# Fitting a nanobody to a YCII-related domain

A single tyrosine stood out in this site, set on a strand just beyond two glycines and a phenylalanine. It belonged to our target, a YCII-related domain-containing protein, in a region where helices, strands and loops came together.

The target sequence: MQYALLIYGDEKAWEARDEQDRKATMEAHAKYAGLLQSRGAMLGGKELTNSSTATTVRNSGDVGVTDGPYAETAEQLGGFYLIEAPDLDAAIELAKQLPEPIVEVRPIVDNPEM

The binder was a nanobody of 121 residues, and it started as: QVQLVESGGALVQPGGSLRLSCAASGFTLSYVQSRWYRQAPGKEREWVAYINSDGDITSYEDSVKGRFTISRDDARNTVYLQMNSLKPEDTAVYYCAKLDQIKVFDFRTSWGQGTQVTVSS

Modelled complex:
Amino acid sequence: MQYALLIYGDEKAWEARDEQDRKATMEAHAKYAGLLQSRGAMLGGKELTNSSTATTVRNSGDVGVTDGPYAETAEQLGGFYLIEAPDLDAAIELAKQLPEPIVEVRPIVDNPEM
Amino acid sequence: QVQLVESGGALVQPGGSLRLSCAASGFTLSYVQSRWYRQAPGKEREWVAYINSDGDITSYEDSVKGRFTISRDDARNTVYLQMNSLKPEDTAVYYCAKLDQIKVFDFRTSWGQGTQVTVSS
């Protein structure tokens, strides 16, 4: 079964990291990806740019296009891992080891082609 | 230019053995973790085996454990999959793969072209 591990955080705190902190964070994620790979759980991961670069399109009625993210919140979606796990409990255990403070575990819709 | 080239796939009888090779160019295998995947007709690609960058940690999907062995020859920049006691269920295209870290948690998988393994009487 596939799960998304959605990473949320304070973008100001992420941007305030110095070079040493960024390197330490990168190494922590490299180690986490190695854990996922050693279990055959790694499907992918993507890091998003700052929410200030987002564009929101609304297709209900007339098409609307606005600058910025859909929700203006303190924590913004910063990226995600896609993982393979046997069940939700296993996905949660993998999420607990992810080196970020806020991770939403979201099951991906089951598809025979996936 | 980064390339992964699999070879060694063949038609074999049940109970037989094959050794697959994945030759790498444009990068050094001992700097990366390597994996084998397979894809049977009409199925999703599934993980088979893993070897870490140091070459001292390996792991396997349950259905191949004890039958398949991943290894690496750093001098030839090649990763291998030794497949023993082959079963019809092992019939698939086999791919080698490496994972690159692009950003903090942005990763890209590089795949080979695949090599066909067919197990039938």

Nothing here was tested at the bench: every structure and every effect on binding came from a model. Numbering runs sequentially along each chain and follows no antibody scheme. In each round, a script made substitutions in the best design so far, which I will call the parent sequence. At the outset, the model could not place the nanobody on the target with any confidence.

## Round 1: L99N

We began in CDR3, the nanobody's third binding loop, where L99N was predicted to impair binding. It exchanged a hydrophobic side chain for a polar amide of similar size. Neither version had a reliable placement on the target, so no contact could explain the result. Leu99 stayed.

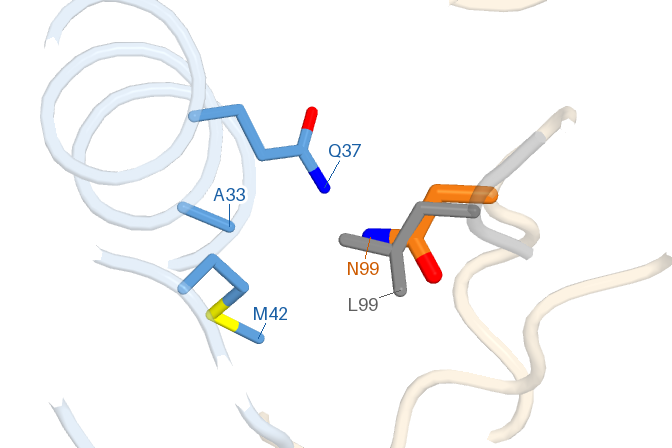
L99N, with the old side chain in gray, the new one in orange, and target residues Ala33, Gln37 and Met42 in blue. These views use one predicted model apiece and draw its polar contacts as dashes; the text goes by what most predictions agree on, which may be fewer bonds.

## Round 2: D106S

Further along CDR3, D106S underperformed in silico. Serine removed a negative charge and left a small hydroxyl group. The charge may have been useful, but the complex was too uncertain to show a partner for it, and Asp106 was kept.

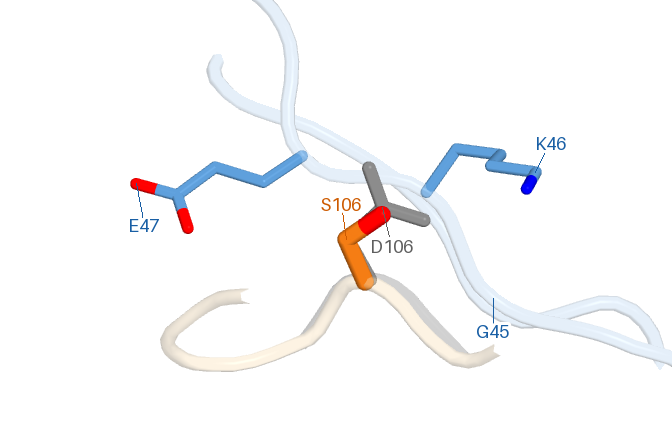
D106S, shown with target residues Gly45, Lys46 and Glu47.

## Round 3: F107L

F107L, in the same loop, was inferior by the score. Leucine preserved the hydrophobic character but gave up the flat aromatic ring. Again there was no trustworthy interface to inspect, and the starting design remained the parent sequence.

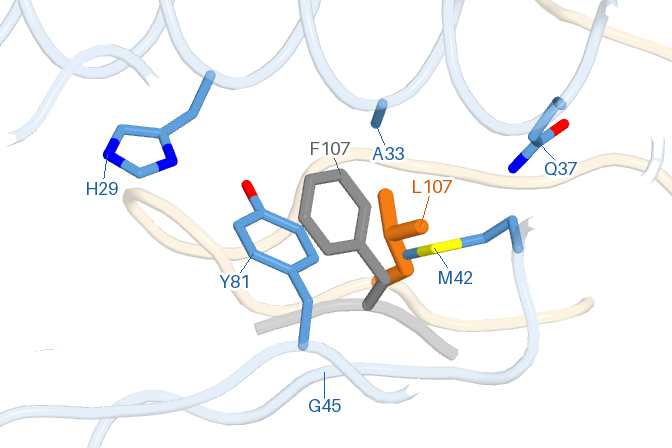
F107L among target residues His29, Ala33, Gln37, Met42, Gly45 and Tyr81.

## Round 4: V104A

The CDR3 substitution V104A was predicted to improve binding. With valine, the nanobody's position had been unresolved. With alanine, we had an interface to read: Ala104 rested against the target's His29, and its backbone formed a hydrogen bond to the target's Glu47.

Valine branches right next to the backbone, which restricts the shapes a loop can take. Removing that branch may have let CDR3 settle onto the target. V104A was carried forward.

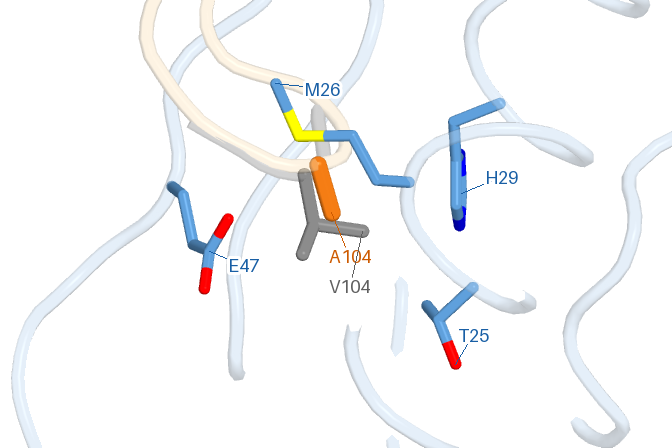
V104A beside target residues Thr25, Met26, His29 and Glu47.

## Round 5: Q33E

Over in CDR1, Q33E left predicted binding essentially unchanged. The binder's Gln33 had made a hydrogen bond to the target's Gln37, and glutamate did likewise. The two side chains have the same reach and both can accept a hydrogen bond, so the added charge apparently mattered little. The parent sequence kept glutamine.

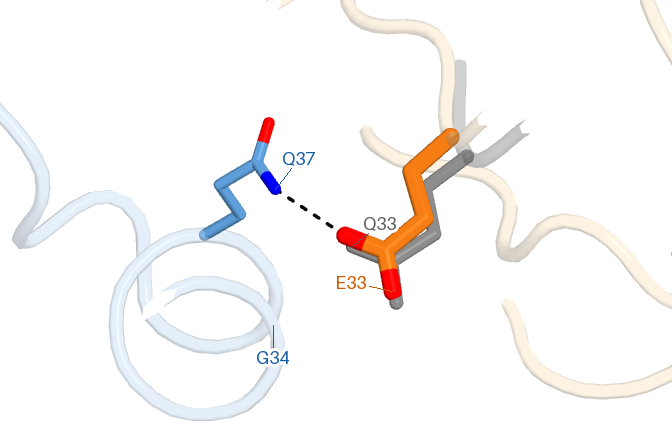
Q33E with target residues Gly34 and Gln37.

## Round 6: F105Y

Back in CDR3, F105Y was predicted to destabilize the complex severely. Consider where the binder's Phe105 had been sitting. It nestled against the target's Ile7, His29, Lys46, Glu47, Gly78, Gly79 and Tyr81, the tyrosine we started with, and it shared a main-chain hydrogen bond with that same Lys46.

With just one hydroxyl added, the model could no longer dock the nanobody convincingly. Glycines let a ring lie very close to the target's backbone, and I would infer that this snug space had no room, or no polar partner, for an extra oxygen. Phe105 stayed.

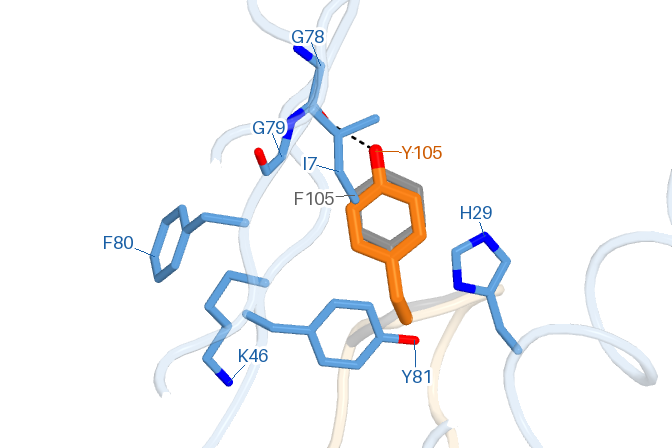
F105Y among target residues Ile7, His29, Lys46, Gly78, Gly79, Phe80 and Tyr81.

## Round 7: S59Q/L99T

The pair S59Q/L99T underperformed the parent sequence in silico by a wide margin. In CDR2, Ser59 had offered a hydrogen bond to the backbone of the target's Ser38. In CDR3, Leu99 had lain against the target's Gln37 and Met42. After the substitutions, no dependable arrangement remained.

Glutamine may have been too long to replace serine, or threonine too short and polar to replace leucine. The latter would agree with L99N, but this round could not separate the two effects. Both substitutions were dropped.

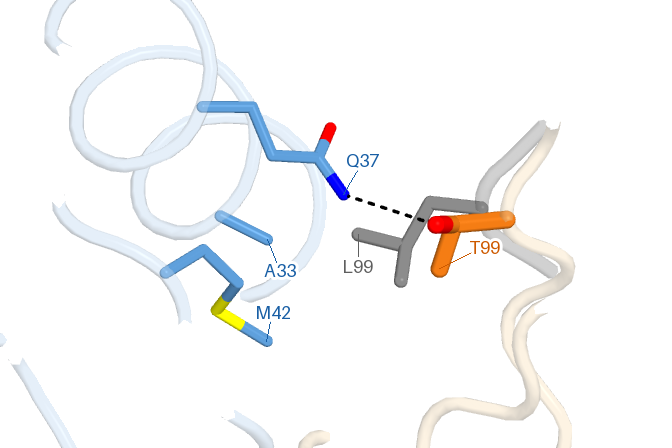
L99T with target residues Ala33, Gln37 and Met42.

## Round 8: F105D

With F105D, the nanobody was expected to be a far weaker binder. The ring that had fitted against the target's Ile7, Tyr81 and neighboring glycines gave way to a short carboxylate, and the modelled complex lost its definition. Aspartate covers much less surface and is costly to pull out of water. Taken with F105Y, this suggested a pocket selective for both shape and nonpolar character. The parent sequence was unchanged.

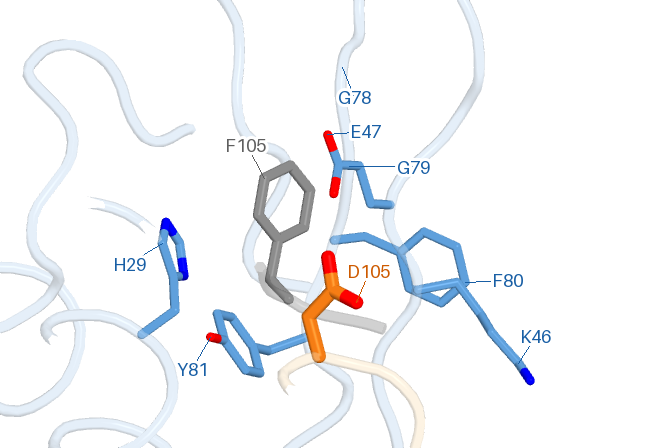
F105D among target residues His29, Lys46, Glu47, Gly78, Gly79, Phe80 and Tyr81.

## Round 9: Q33D

Q33D, in CDR1, was superior by the score. The binder's Gln33 had been hydrogen-bonded to the target's Gln37, whereas Asp33 only brushed that residue and the target's Gly34. The contacts therefore did not explain the gain. Since glutamate had brought the same charge without benefit, the shorter side chain was the likelier cause. Q33D joined V104A in the parent sequence.

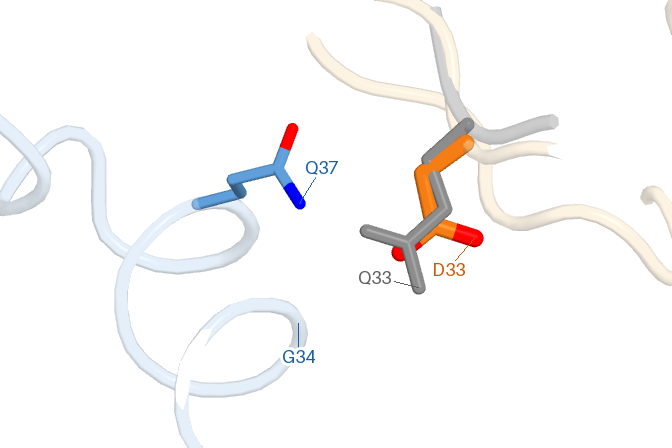
Q33D beside target residues Gly34 and Gln37.

## Round 10: A104P

A104P was predicted to impair binding. In this CDR3 position, proline touched more of the target's helix than alanine had, adding Thr25 and Met26 to His29. However, the backbone hydrogen bond to the target's Glu47 disappeared.

Proline has no amide hydrogen to donate, and its ring constrains the backbone. Those costs plausibly outweighed the extra packing. Ala104 was retained.

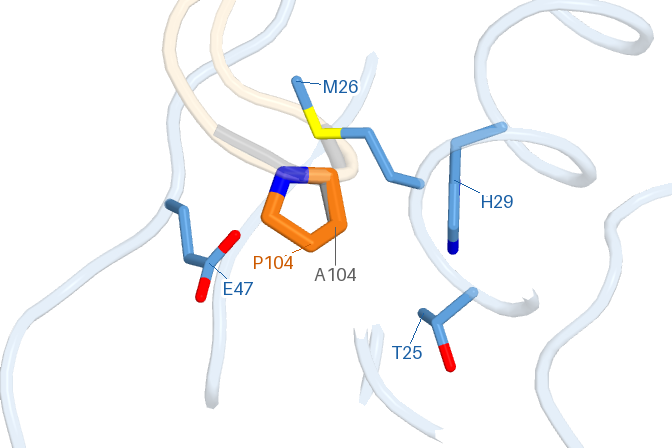
A104P with target residues Thr25, Met26, His29 and Glu47.

## Round 11: D100F

D100F, also in CDR3, was predicted to stabilize the complex. Neither aspartate nor phenylalanine held any lasting contact with the target. The visible change came elsewhere, as the binder's framework residue Trp47 came to rest on the target's Ser38. Perhaps the substitution altered the loop's shape or the nanobody's tilt, though the contacts gave no direct explanation. Phe100 was carried forward.

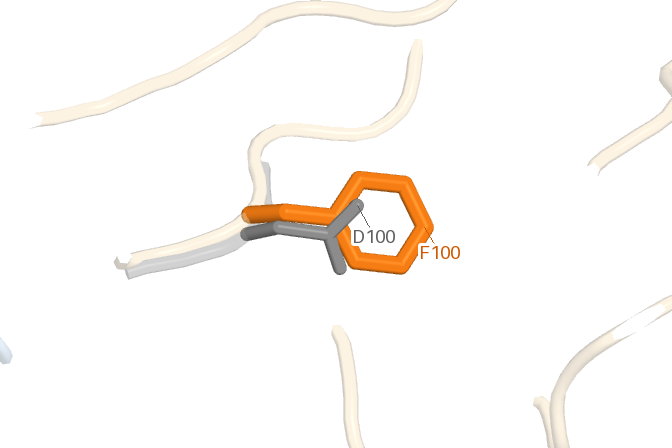
D100F, with no target residue near enough to be drawn.

## Round 12: I102L/K103G

Two adjacent CDR3 substitutions, I102L/K103G, together outperformed the parent sequence in silico. Leu102 grazed the target's Met26, much as isoleucine had. Lys103 had leaned on the target's Glu47, while glycine only skimmed that residue and Met26. Nearby, the binder's Ala104 stopped packing against the target's His29, as did the binder's Asp106 against the target's Lys46.

So the prediction improved while packing was lost, and contacts alone could not account for it. Glycine's freedom may have eased a turn in the loop, but neither substitution was tried alone. Both entered the parent sequence.

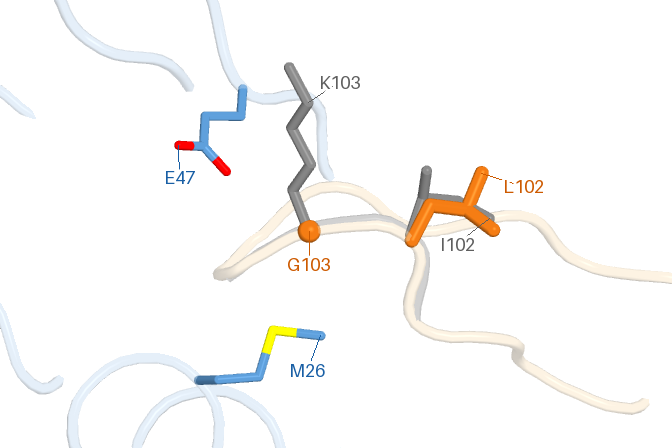
I102L/K103G beside target residues Met26 and Glu47.

## Round 13: F107L

F107L came up again in this newer background, and it was predicted to impair binding greatly. This time we could see what it removed. The binder's Phe107 had fitted against the target's Ala33, Met42, Gly45 and Tyr81. Its backbone had hydrogen-bonded to the main chain of the target's Gly45, and also to the target's Lys46.

With leucine, confidence in the whole arrangement was lost. Hydrophobicity alone seemed insufficient, and the broad ring probably both filled the space and held the backbone against the target's strand. Phe107 stayed.

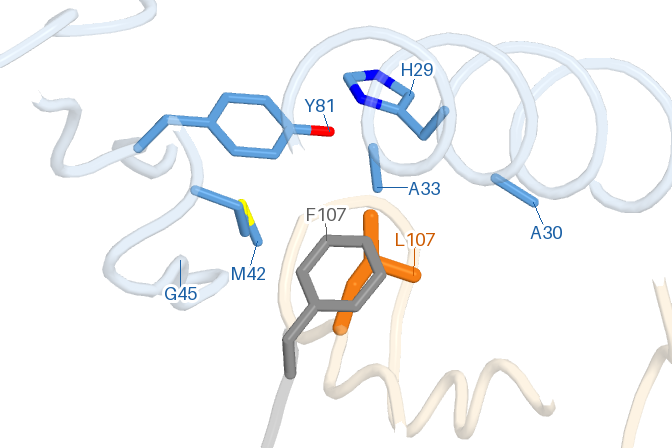
F107L among target residues His29, Ala30, Ala33, Met42, Gly45 and Tyr81.

## Round 14: A104Y

By the score, A104Y was about level with the parent sequence. Tyrosine kept the backbone hydrogen bond from CDR3 to the target's Glu47, and added packing against that residue and the target's Arg22, Thr25 and Met26.

This told us that the position did not simply need a small residue. Alanine and tyrosine both have an amide hydrogen and lack valine's early branch, so backbone behavior offered a better reading of all four variants than size did. The extra surface brought no clear gain, and Ala104 remained.

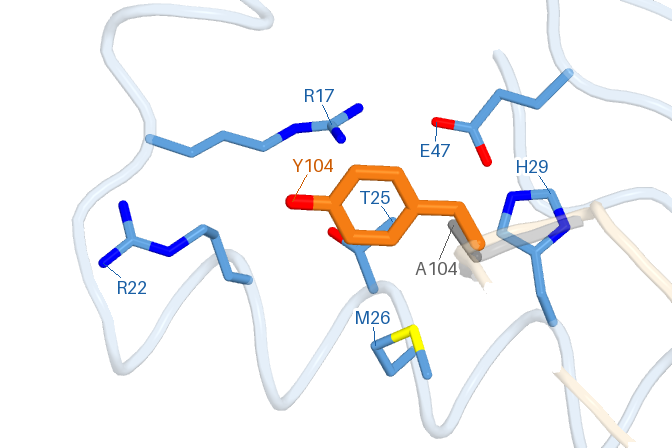
A104Y with target residues Arg17, Arg22, Thr25, Met26, His29 and Glu47.

## Round 15: S59T

In CDR2, S59T made no appreciable difference to predicted binding. Threonine preserved the hydrogen bond to the backbone of the target's Ser38 and added some packing on the same residue. Either hydroxyl seemed to serve, with little to gain from another methyl group. The parent sequence kept Ser59.

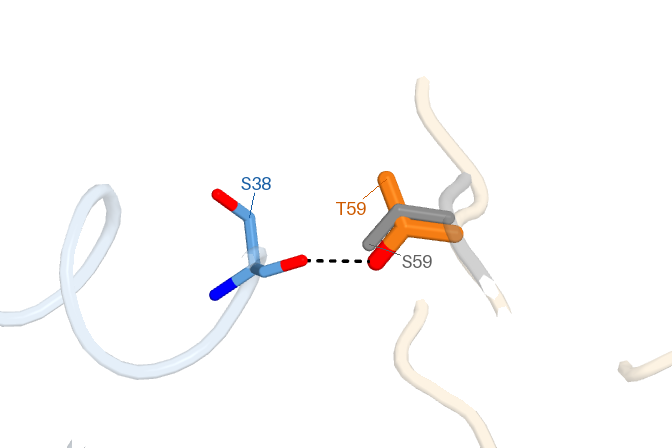
S59T next to target residue Ser38.

## Round 16: R35T/D106E

The design carrying R35T/D106E was expected to be a much weaker binder. In CDR1, Arg35 had lain along the target's Gln37, hydrogen-bonding to it and to the backbone of the target's Met42. Threonine made neither bond and scarcely reached Gln37.

In CDR3, Glu106 preserved aspartate's salt bridge with the target's Lys46 and pressed against that lysine and the adjacent Gly45. However, the binder's Phe107 lost its backbone hydrogen bond to the lysine. Losing arginine looked like the greater cost, but the longer acid may also have disturbed the loop, and neither was isolated. The pair was discarded.

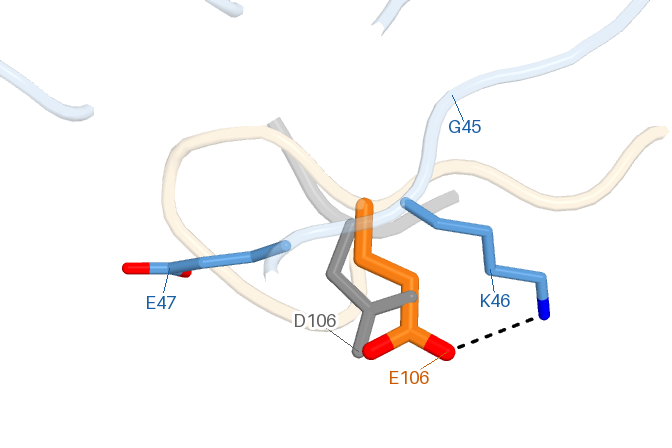
D106E with target residues Gly45, Lys46 and Glu47.

## The resulting design: Q33D/D100F/I102L/K103G/V104A

The best design overall was the one from round 12. It was predicted to bind far better than the start, and its interface was modelled with confidence.

Its sequence: QVQLVESGGALVQPGGSLRLSCAASGFTLSYVDSRWYRQAPGKEREWVAYINSDGDITSYEDSVKGRFTISRDDARNTVYLQMNSLKPEDTAVYYCAKLFQLGAFDFRTSWGQGTQVTVSS

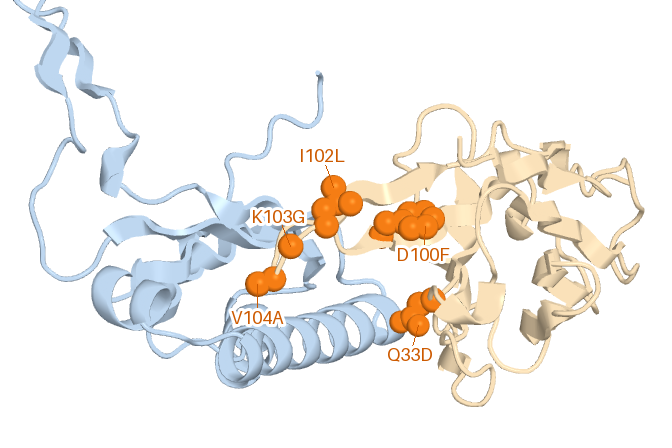
The whole final complex, with the target in pale blue, the binder in pale orange, and side chains that differ from the start as orange spheres.

So what did this target want? Above all, the predictions favored phenylalanine at binder positions 105 and 107. Both rings met the target's Tyr81, while their backbones paired with the target's strand at Gly45 and Lys46. Between them, an acidic residue, Asp106, formed a salt bridge with that lysine.

A second cluster surrounded the target's Gln37. Here the favored binder supplied a long hydrogen-bond donor in Arg35, packing from Leu99 and Tyr50, and a short acceptor in Asp33, which did hydrogen-bond to Gln37 in the final model. Alongside, the binder's Trp47 covered the target's Ser38, Arg39 and Gly40, and a small hydroxyl side chain at binder position 59 bonded to the backbone of Ser38. The binder's Gln101 lay against the target's Met26 and Ala30, bonding to the methionine's backbone.

In the rest of CDR3, the predictions favored alanine or tyrosine at 104, with the backbone free to bond to the target's Glu47. They also favored Phe100 and the Leu102/Gly103 pair, whose benefits appeared to be indirect. They disfavored valine or proline at 104, a hydroxyl or negative charge at 105, leucine at 107, serine at 106, and designs that made position 99 polar or gave up Arg35. Added contact alone earned little in these models, which favored keeping the two rings seated and the backbone hydrogen bonds around them intact.